Designing a nanobody against a bacterial DUF4920 protein

The target is a bacterial DUF4920 domain-containing protein, or possibly one domain of it: MIKKSKWSNGLFNKVMVVLLILLTSTSCSSEGEKFGAPIDAKKGSAVTLNQIFINPAGYEGKNVIVESQAGQVCQTSGCWVMLTDGMNQLFVQFYSFTVRPPKGSTLRVQGVLKLQNKVPFLAGEGLEILR

The starting nanobody, numbered sequentially along its chain, is: EVQLVESGGGLVQPGGSLRLSCAASGGPFSYGTMGWFRQAPGKEREFVAAIELLDGTTAYADSVKGRFTISADNSKNTAYLQMNSLKPEDTAVYYCAKKFFDSPPDWGQGTLVTVSS

Backbone model:
């Protein structure tokens, strides 16, 4: 649901402060690289994209670890990536780091699953490029 | 980042109409929210209208309800603001914005709308 307050100056200021940290990444990321917080299997549960998309509401607010392939990738700032398993696509938003994984690379991403207007996306906390 | 290009601004008489367009590129169009904001001289930027791109849900500022309509055409990666029954107080630079969920919005350069006799 869109609310007038979501577009307030307060929201913009909060997120603008986070943006100052984004400039450390180089243009190419390589196999084995890790970004953000280390993946912690004690903090979150491993789930597939298929499991999420069968029942997105069942994962809302939960910390999850998703292993899947990079689809479309933010080519400018590296603030987001689409995860894909060929049938499902999950938007992953990054807040404290940036990354531009090669399209088609296998990723492991940990974060909190959120819904906006019933659409799932992942608030990414950490990412590892596996292959 | 998403690039946003506004068009359609201009000079119009009170009671007239304009349609603003905002073409988006550089990311998946159908995700997130697009909106219009405006800034009149000497005032803070204010919210005008927004649309959730997946389901078409809209929101409007009270000052424009019933007069302005936001819409989007996903096949053209474009959002529109139809502005009817324009008043001098609608005079402002109109900015298009797009955000993905919780991320900061990307902004266009703005297009000037002047409502004057």
């Amino acid at each position: 649901m869109i609310k007038k307050s979501k577009w307030s100056n307060g929201l913009f200021n909060k997120v603008m402060v986070v943006l100052l940290i984004l400039l450390t990444s180089t243009s190419c990321s390589s196999e084995g690289e890790k970004f953000g917080a280390p993946i912690d299997a004690k903090k979150g549960s491993a789930v597939t994209l298929n499991q999420i998309f069968i029942n997105p509401a069942g994962y809302e607010g939960k910390n999850v670890i998703v292993e899947s392939q990079a689809g479309q990738v933010c080519q400018t700032s590296g603030c987001w990536v689409m995860l894909t398993d060929g049938m499902n696509q999950l938007f992953v938003q990054f807040y404290s780091f940036t990354v531009r994984p090669p399209k088609g690379s296998t990723l492991r991403v940990q974060g909190v699953l959120k819904l906006q207007n019933k659409v799932p996306f992942l608030a990414g906390e950490g990412l590892e490029i596996l292959r | 980042e998403v690039q946003l290009v506004e068009s359609g601004g201009g000079l119009v008489q009170p009671g007239g109409s304009l349609r603003l367009s905002c073409a988006a590129s550089g990311g998946p169009f159908s995700y997130g929210t697009m909106g219009w904001f405006r800034q009149a001289p000497g005032k803070e930027r204010e919210f005008v209208a927004a649309i959730e791109l997946l389901d078409g849900t809209t929101a409007y500022a009270d000052s424009v309800k019933g007069r302005f309509t936001i819409s989007a055409d996903n096949s053209k990666n474009t959002a529109y603001l139809q502005m009817n029954s324009l008043k001098p107080e609608d005079t402002a630079v109109y900015y298009c914005a797009k955000k993905f969920f919780d991320s900061p919005p990307d902004w266009g350069q703005g297009t000037l709308v002047t409502v004057s006799s």

All structures and binding effects here are computed, not measured.

1. Which label fits the nanobody changes P28->I and Y31->F together: beneficial, detrimental or neutral? Detrimental, by prediction. In the starting design, our first template, these CDR1 residues cover a hydrophobic patch, with P28 against the target's W80 and Y31 against its M82 and F91. Both replacements are nonpolar, yet the candidate has no reliable pose. Losing proline's rigidity or tyrosine's hydroxyl could matter, but the two cannot be separated. The template stays.

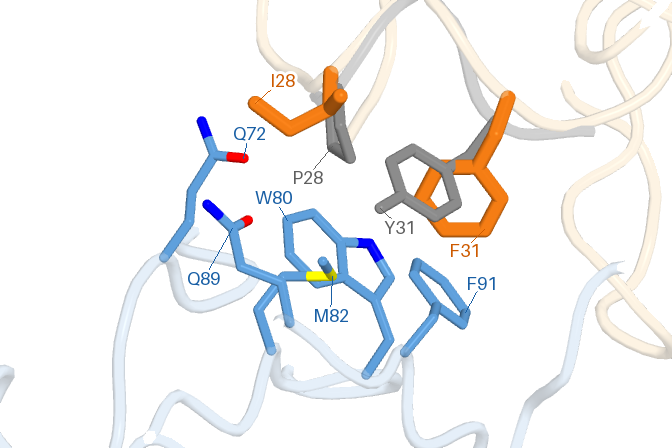
P28->I and Y31->F overlaid on the template's pose, with old side chains gray, new ones orange, and target residues including W80, M82 and F91 blue. Only one of the repeated predictions is pictured each time, with dashes for its possible hydrogen bonds; the description keeps to bonds found in a majority of the models.

2. Is D102->E in CDR3 an upgrade? Yes, a predicted upgrade. The aspartate forms a salt bridge with the target's K114 and lies against its Y95 and F121. Glutamate keeps all of this, and adds a hydrogen bond to target Y95 and a backbone hydrogen bond to target Q93. The extra methylene probably lets the acid reach its partners while the backbone settles closer to the target. This candidate becomes the template.

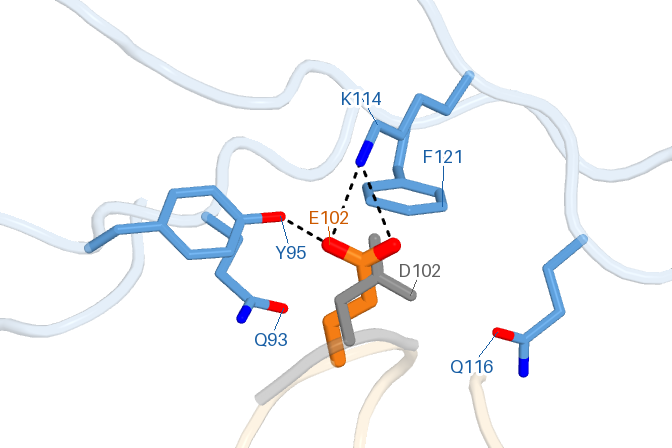
D102->E with the target's Q93, Y95, K114 and F121.

3. Should we worry that F101->L might wreck binding? Yes, binding is predicted to worsen sharply. This CDR3 phenylalanine nestles among the target's F91, Q116, V119 and F121, all on strands. With leucine, the nanobody no longer docks convincingly. Leucine is hydrophobic too, so the site seems to need more than that, perhaps a broad, flat ring that can reach both target phenylalanines. F101 is kept.

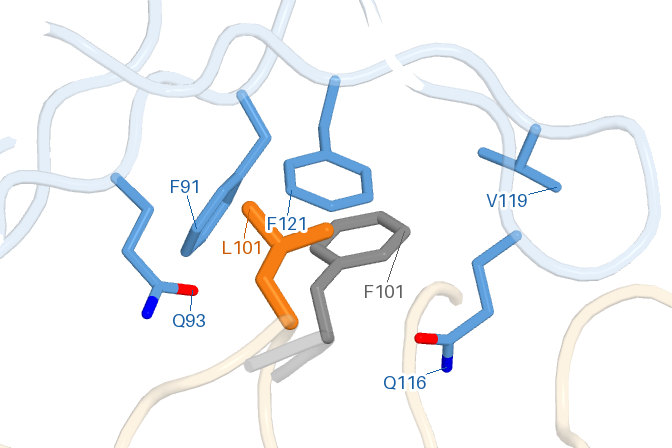
F101->L overlaid on the template's pose, among the target's F91, Q116, V119 and F121.

4. Is G27->W combined with F101->L beneficial, detrimental or neutral? It is predicted to be strongly detrimental. G27, in CDR1, only grazes the target's Q72 and W80, while F101 fills the aromatic site just described. The candidate has no dependable pose. Since F101->L is very costly alone, we learn only that the tryptophan does not rescue it. Neither change is adopted.

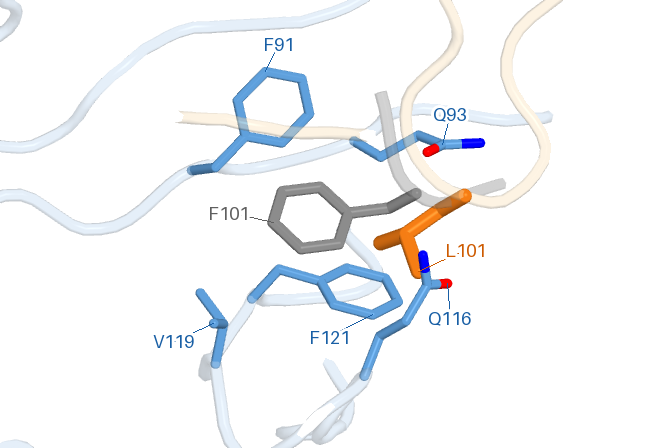
F101->L from this pair, overlaid on the template's pose beside the target's F91, V119 and F121.

5. Do E52->Y and E102->I add up to an upgrade? No, a large predicted downgrade. In the template, E52 of CDR2 touches and hydrogen-bonds to the target's loop residue N117, and E102 engages target Q93, Y95, K114 and F121. Isoleucine can form neither the salt bridge nor a side-chain hydrogen bond, and tyrosine puts a bulky ring where an acid was. No trustworthy pose emerges, and either change could be responsible. Both glutamates remain.

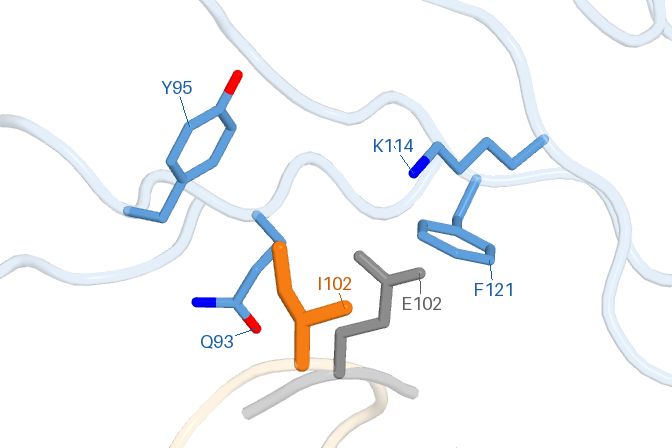
E102->I with the target's Q93, Y95, K114 and F121.

6. Is there reason to fear for binding with F101->T and S103->Q? Yes, it is expected to be much weaker. Threonine is far too short to cover the surface that F101 does. Its CDR3 neighbor S103 hydrogen-bonds to the target's Q93 through both backbone and side chain, an arrangement the longer glutamine may not preserve. The candidate's placement is uncertain. Given the leucine result, losing the ring at 101 could be enough, so glutamine cannot be judged separately. The template is unchanged.

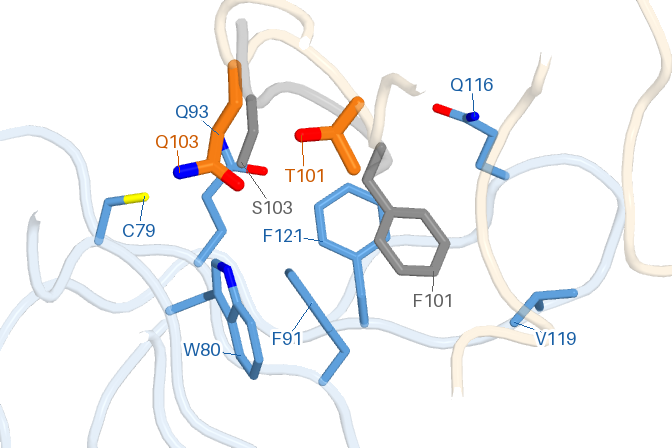
F101->T and S103->Q overlaid on the template's pose, near the target's W80, F91, Q93 and F121.

7. How should G27->R be labeled: beneficial, detrimental or neutral? Strongly detrimental, in the prediction. The glycine makes only glancing contact with the target's Q72 and W80, yet with arginine there is no credible pose. The contacts alone do not explain so large a loss. Glycine can adopt backbone angles that other residues resist, so CDR1 may depend on it for its shape, or there may be no room for a side chain. G27 stays.

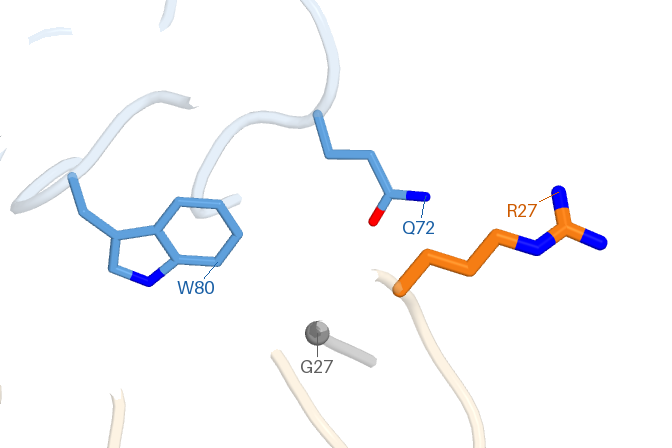
G27->R with the target's Q72 and W80.

8. Does F100->W count as an upgrade? No, it is computed to be a downgrade. F100, in CDR3, rests against the target's W80 and F91, a natural setting for an aromatic ring. Tryptophan preserves that character, but the candidate cannot be placed with confidence. Its larger double ring may fit poorly in a space suited to phenylalanine. The change is dropped.

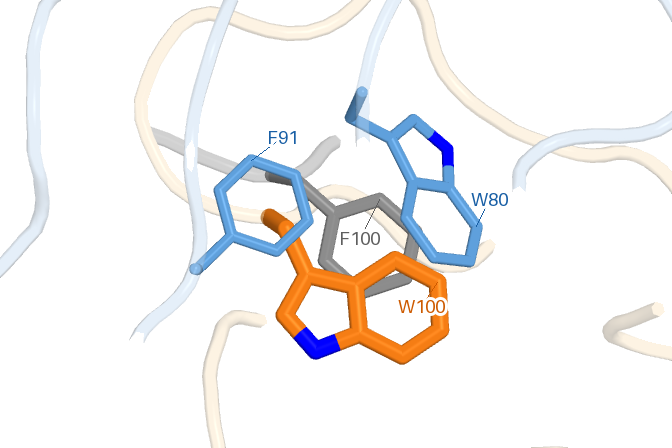
F100->W with the target's W80 and F91.

9. Might F100->P ruin binding? Yes, the predicted loss is large. Proline removes the ring that meets the target's W80 and F91, and no well-defined pose remains. It also restricts the backbone directly before the nanobody's F101 and E102, so it may disturb their contacts as well as its own. The template keeps F100.

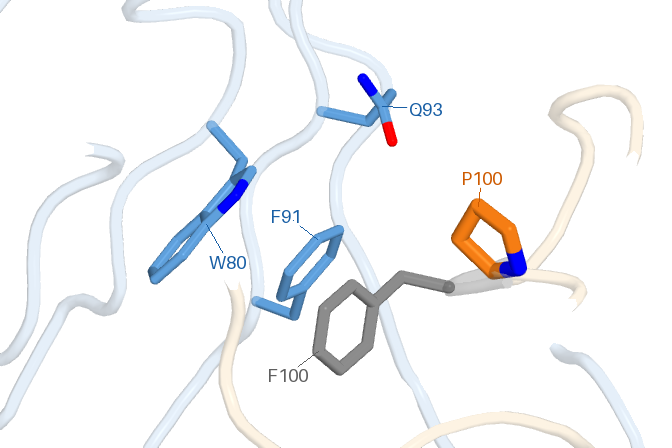
F100->P with the target's W80, F91 and Q93.

10. Would you call Y31->S beneficial, detrimental or neutral? The prediction is strongly detrimental. In the current template, Y31 leans on the target's M82. Serine retains a hydroxyl but gives up the ring, and the candidate lacks a convincing pose. This suggests that the target's methionine needs a sizable nonpolar surface against it, which a small polar side chain cannot supply. Serine is not taken forward.

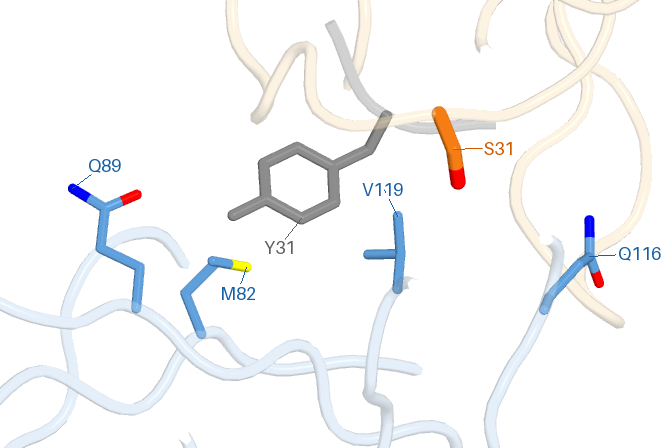
Y31->S with the target's M82, Q89, Q116 and V119.

11. Is Y31->L with T57->P an upgrade? Yes, the pair is a predicted upgrade. Where the template's tyrosine touches only the target's M82, leucine reaches both M82 and F91, and its compact hydrocarbon side chain plausibly suits that patch. Position 57, in CDR2, has no persistent target contact as threonine or as proline, though proline could help by stiffening the loop. Neither change is tested alone, so they share the credit, and both enter the template.

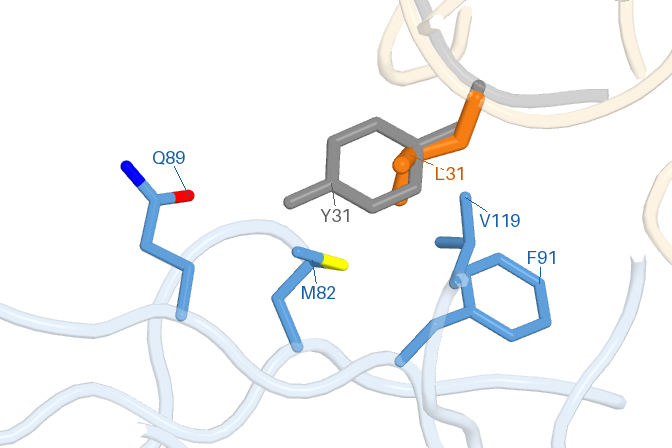
Y31->L with the target's M82, Q89, F91 and V119.

12. Should F100->Q make us nervous about binding? Yes, binding is modelled as far worse. Glutamine offers a flexible, polar amide to the target's W80 and F91 in place of a nonpolar ring, and the pose becomes unreliable. With tryptophan and proline also scoring below it, phenylalanine appears to have the size and character this spot needs. It stays in the template.

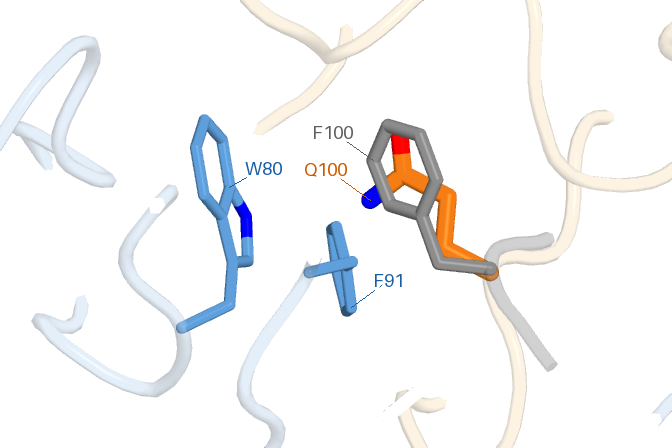
F100->Q overlaid on the template's pose, next to the target's W80 and F91.

13. Beneficial, detrimental or neutral: which describes G27->S? Detrimental, and by a wide predicted margin. Serine brushes the target's Q72 and W80 just as glycine does, and the nanobody's P28 even gains a contact with target Q72. These contacts do not account for the drop. Because a small side chain is costly here, as the large arginine is, glycine's backbone freedom is a plausible explanation. The template retains it.

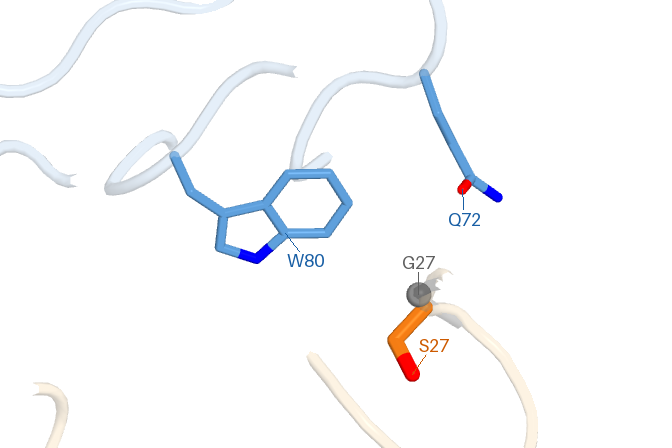
G27->S with the target's Q72 and W80.

14. Is F101->L an upgrade now that the template carries L31 and P57? No, it is again a large predicted downgrade. The ring's contacts with the target's F91, Q116, V119 and F121 give way to a candidate with no settled pose. The improved template evidently cannot compensate, which supports the view that this ring anchors the interface. F101 remains.

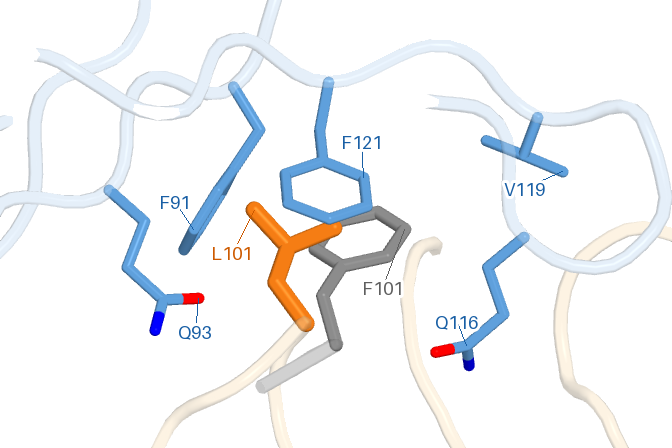
F101->L overlaid on the updated template's pose, among the target's F91, Q116, V119 and F121.

15. Could L31->K wreck binding? Yes, binding is expected to suffer badly. Leucine sits against the target's M82 and F91, whereas the lysine candidate has no dependable placement. Lysine has a hydrocarbon stem, but it ends in a charge that neither of those residues can neutralize. As with serine, the likely lesson is that this patch prefers a nonpolar partner. L31 is kept.

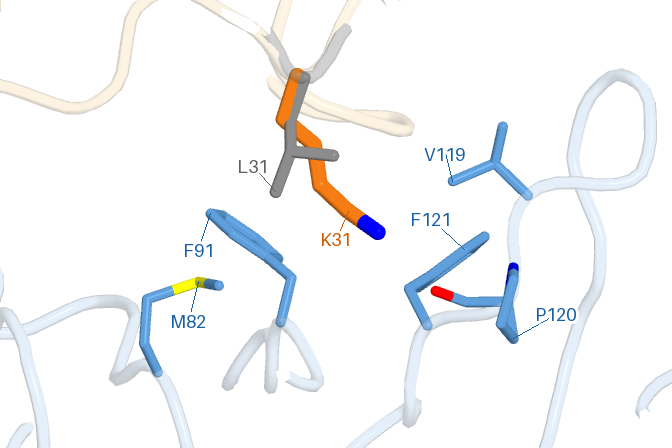
L31->K overlaid on the template's pose, near the target's M82, F91, V119 and F121.

16. Which label suits S103->L: beneficial, detrimental or neutral? Beneficial, by prediction. Serine's contribution is hydrogen bonding to the target's Q93. Leucine gives that up and instead fits against target C79, W80, F91 and Q93, and the pose shifts. Covering this largely hydrophobic surface seems to be worth more than the lost hydrogen bonding, though the repositioning may also contribute. This candidate becomes the template.

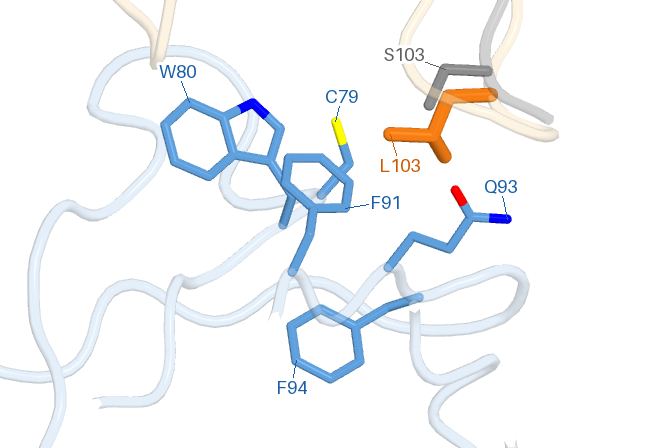
S103->L with the target's C79, W80, F91, Q93 and F94.

17. Is G26->E an upgrade? No, a downgrade is predicted. This CDR1 glycine lightly touches the target's Q72 and W80. Glutamate instead skims target Q75 and forms no salt bridge, while the nanobody's P28 picks up a contact with target M82. The altered contacts suggest that CDR1 moves to accommodate the side chain, although they do not clearly explain the loss. The template stands.

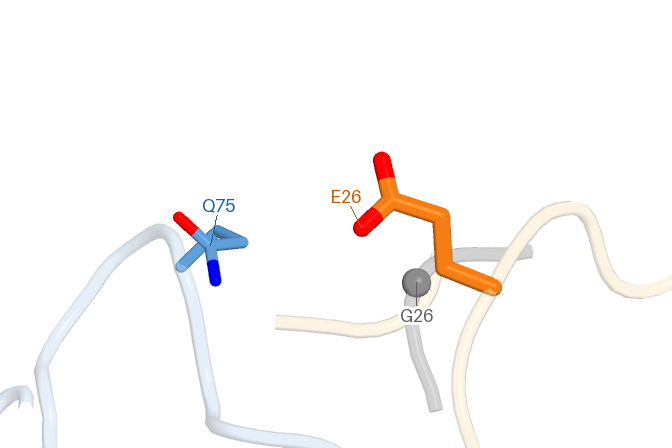
G26->E with the target's Q75.

18. Need we worry about binding with G26->V? Yes, it is predicted to weaken. Valine loses glycine's slight contact with the target's Q72 and W80 and finds no lasting partner, and the nanobody's F100 loses its contact with target W80. Since both a charged and a nonpolar residue fare worse here, the cause may lie in the loop's shape, with effects that reach CDR3. G26 is retained.

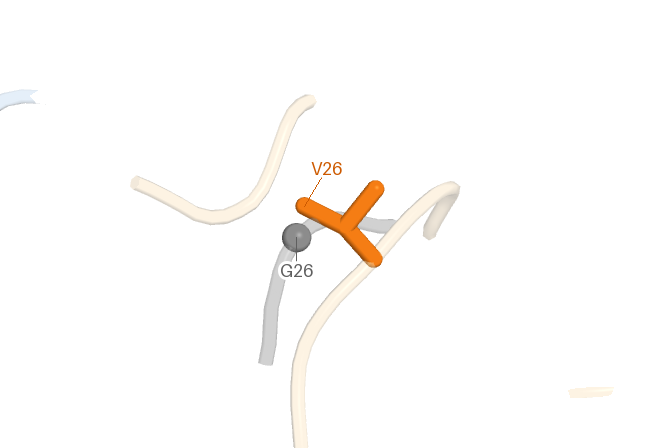
G26->V, with no target residue near enough to be drawn.

The best design overall is candidate 16, which carries Y31->L, T57->P, D102->E and S103->L. It is predicted to bind far better than the starting nanobody, with moderate confidence in the modelled interface.

Its sequence is: EVQLVESGGGLVQPGGSLRLSCAASGGPFSLGTMGWFRQAPGKEREFVAAIELLDGPTAYADSVKGRFTISADNSKNTAYLQMNSLKPEDTAVYYCAKKFFELPPDWGQGTLVTVSS

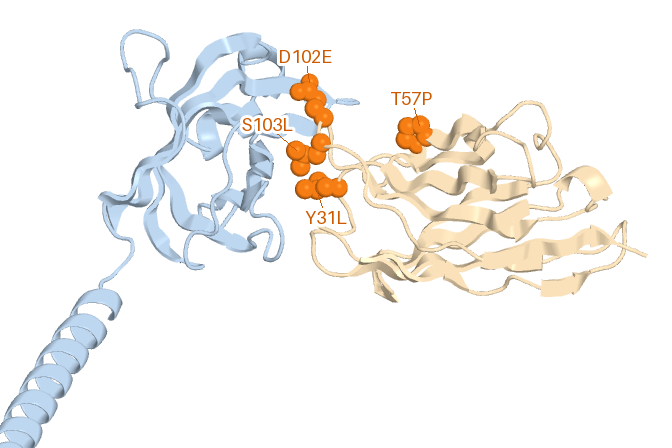
The final complex, with the target pale blue, the nanobody pale orange, and side chains that differ from the start shown as orange spheres.

For this target, the predictions favor nonpolar coverage of the strand surface around its W80, M82 and F91, with CDR3 carrying much of the interface. They favor phenylalanine at nanobody position 100, against target W80 and F91, and at 101, among target F91, Q116, V119 and F121. Position 102 does best with glutamate, which pairs with target K114 and hydrogen-bonds to target Y95 and Q93. At 103, leucine is preferred to serine and extends the coverage to target C79.

In CDR1, the nanobody's P28 and L31 complete the hydrophobic patch, though L31's advantage is seen only together with P57. At the margins of the final model, the nanobody's L54 meets target V119, its P57 now touches target N117, and its E1 makes a backbone hydrogen bond to target T76.

The predictions argue against replacing either CDR3 phenylalanine, even with another hydrophobic residue, and against serine or lysine at nanobody position 31. They also favor leaving the nanobody's G26 and G27 alone: these glycines hardly contact the target, yet every candidate that replaces one is predicted to bind less well.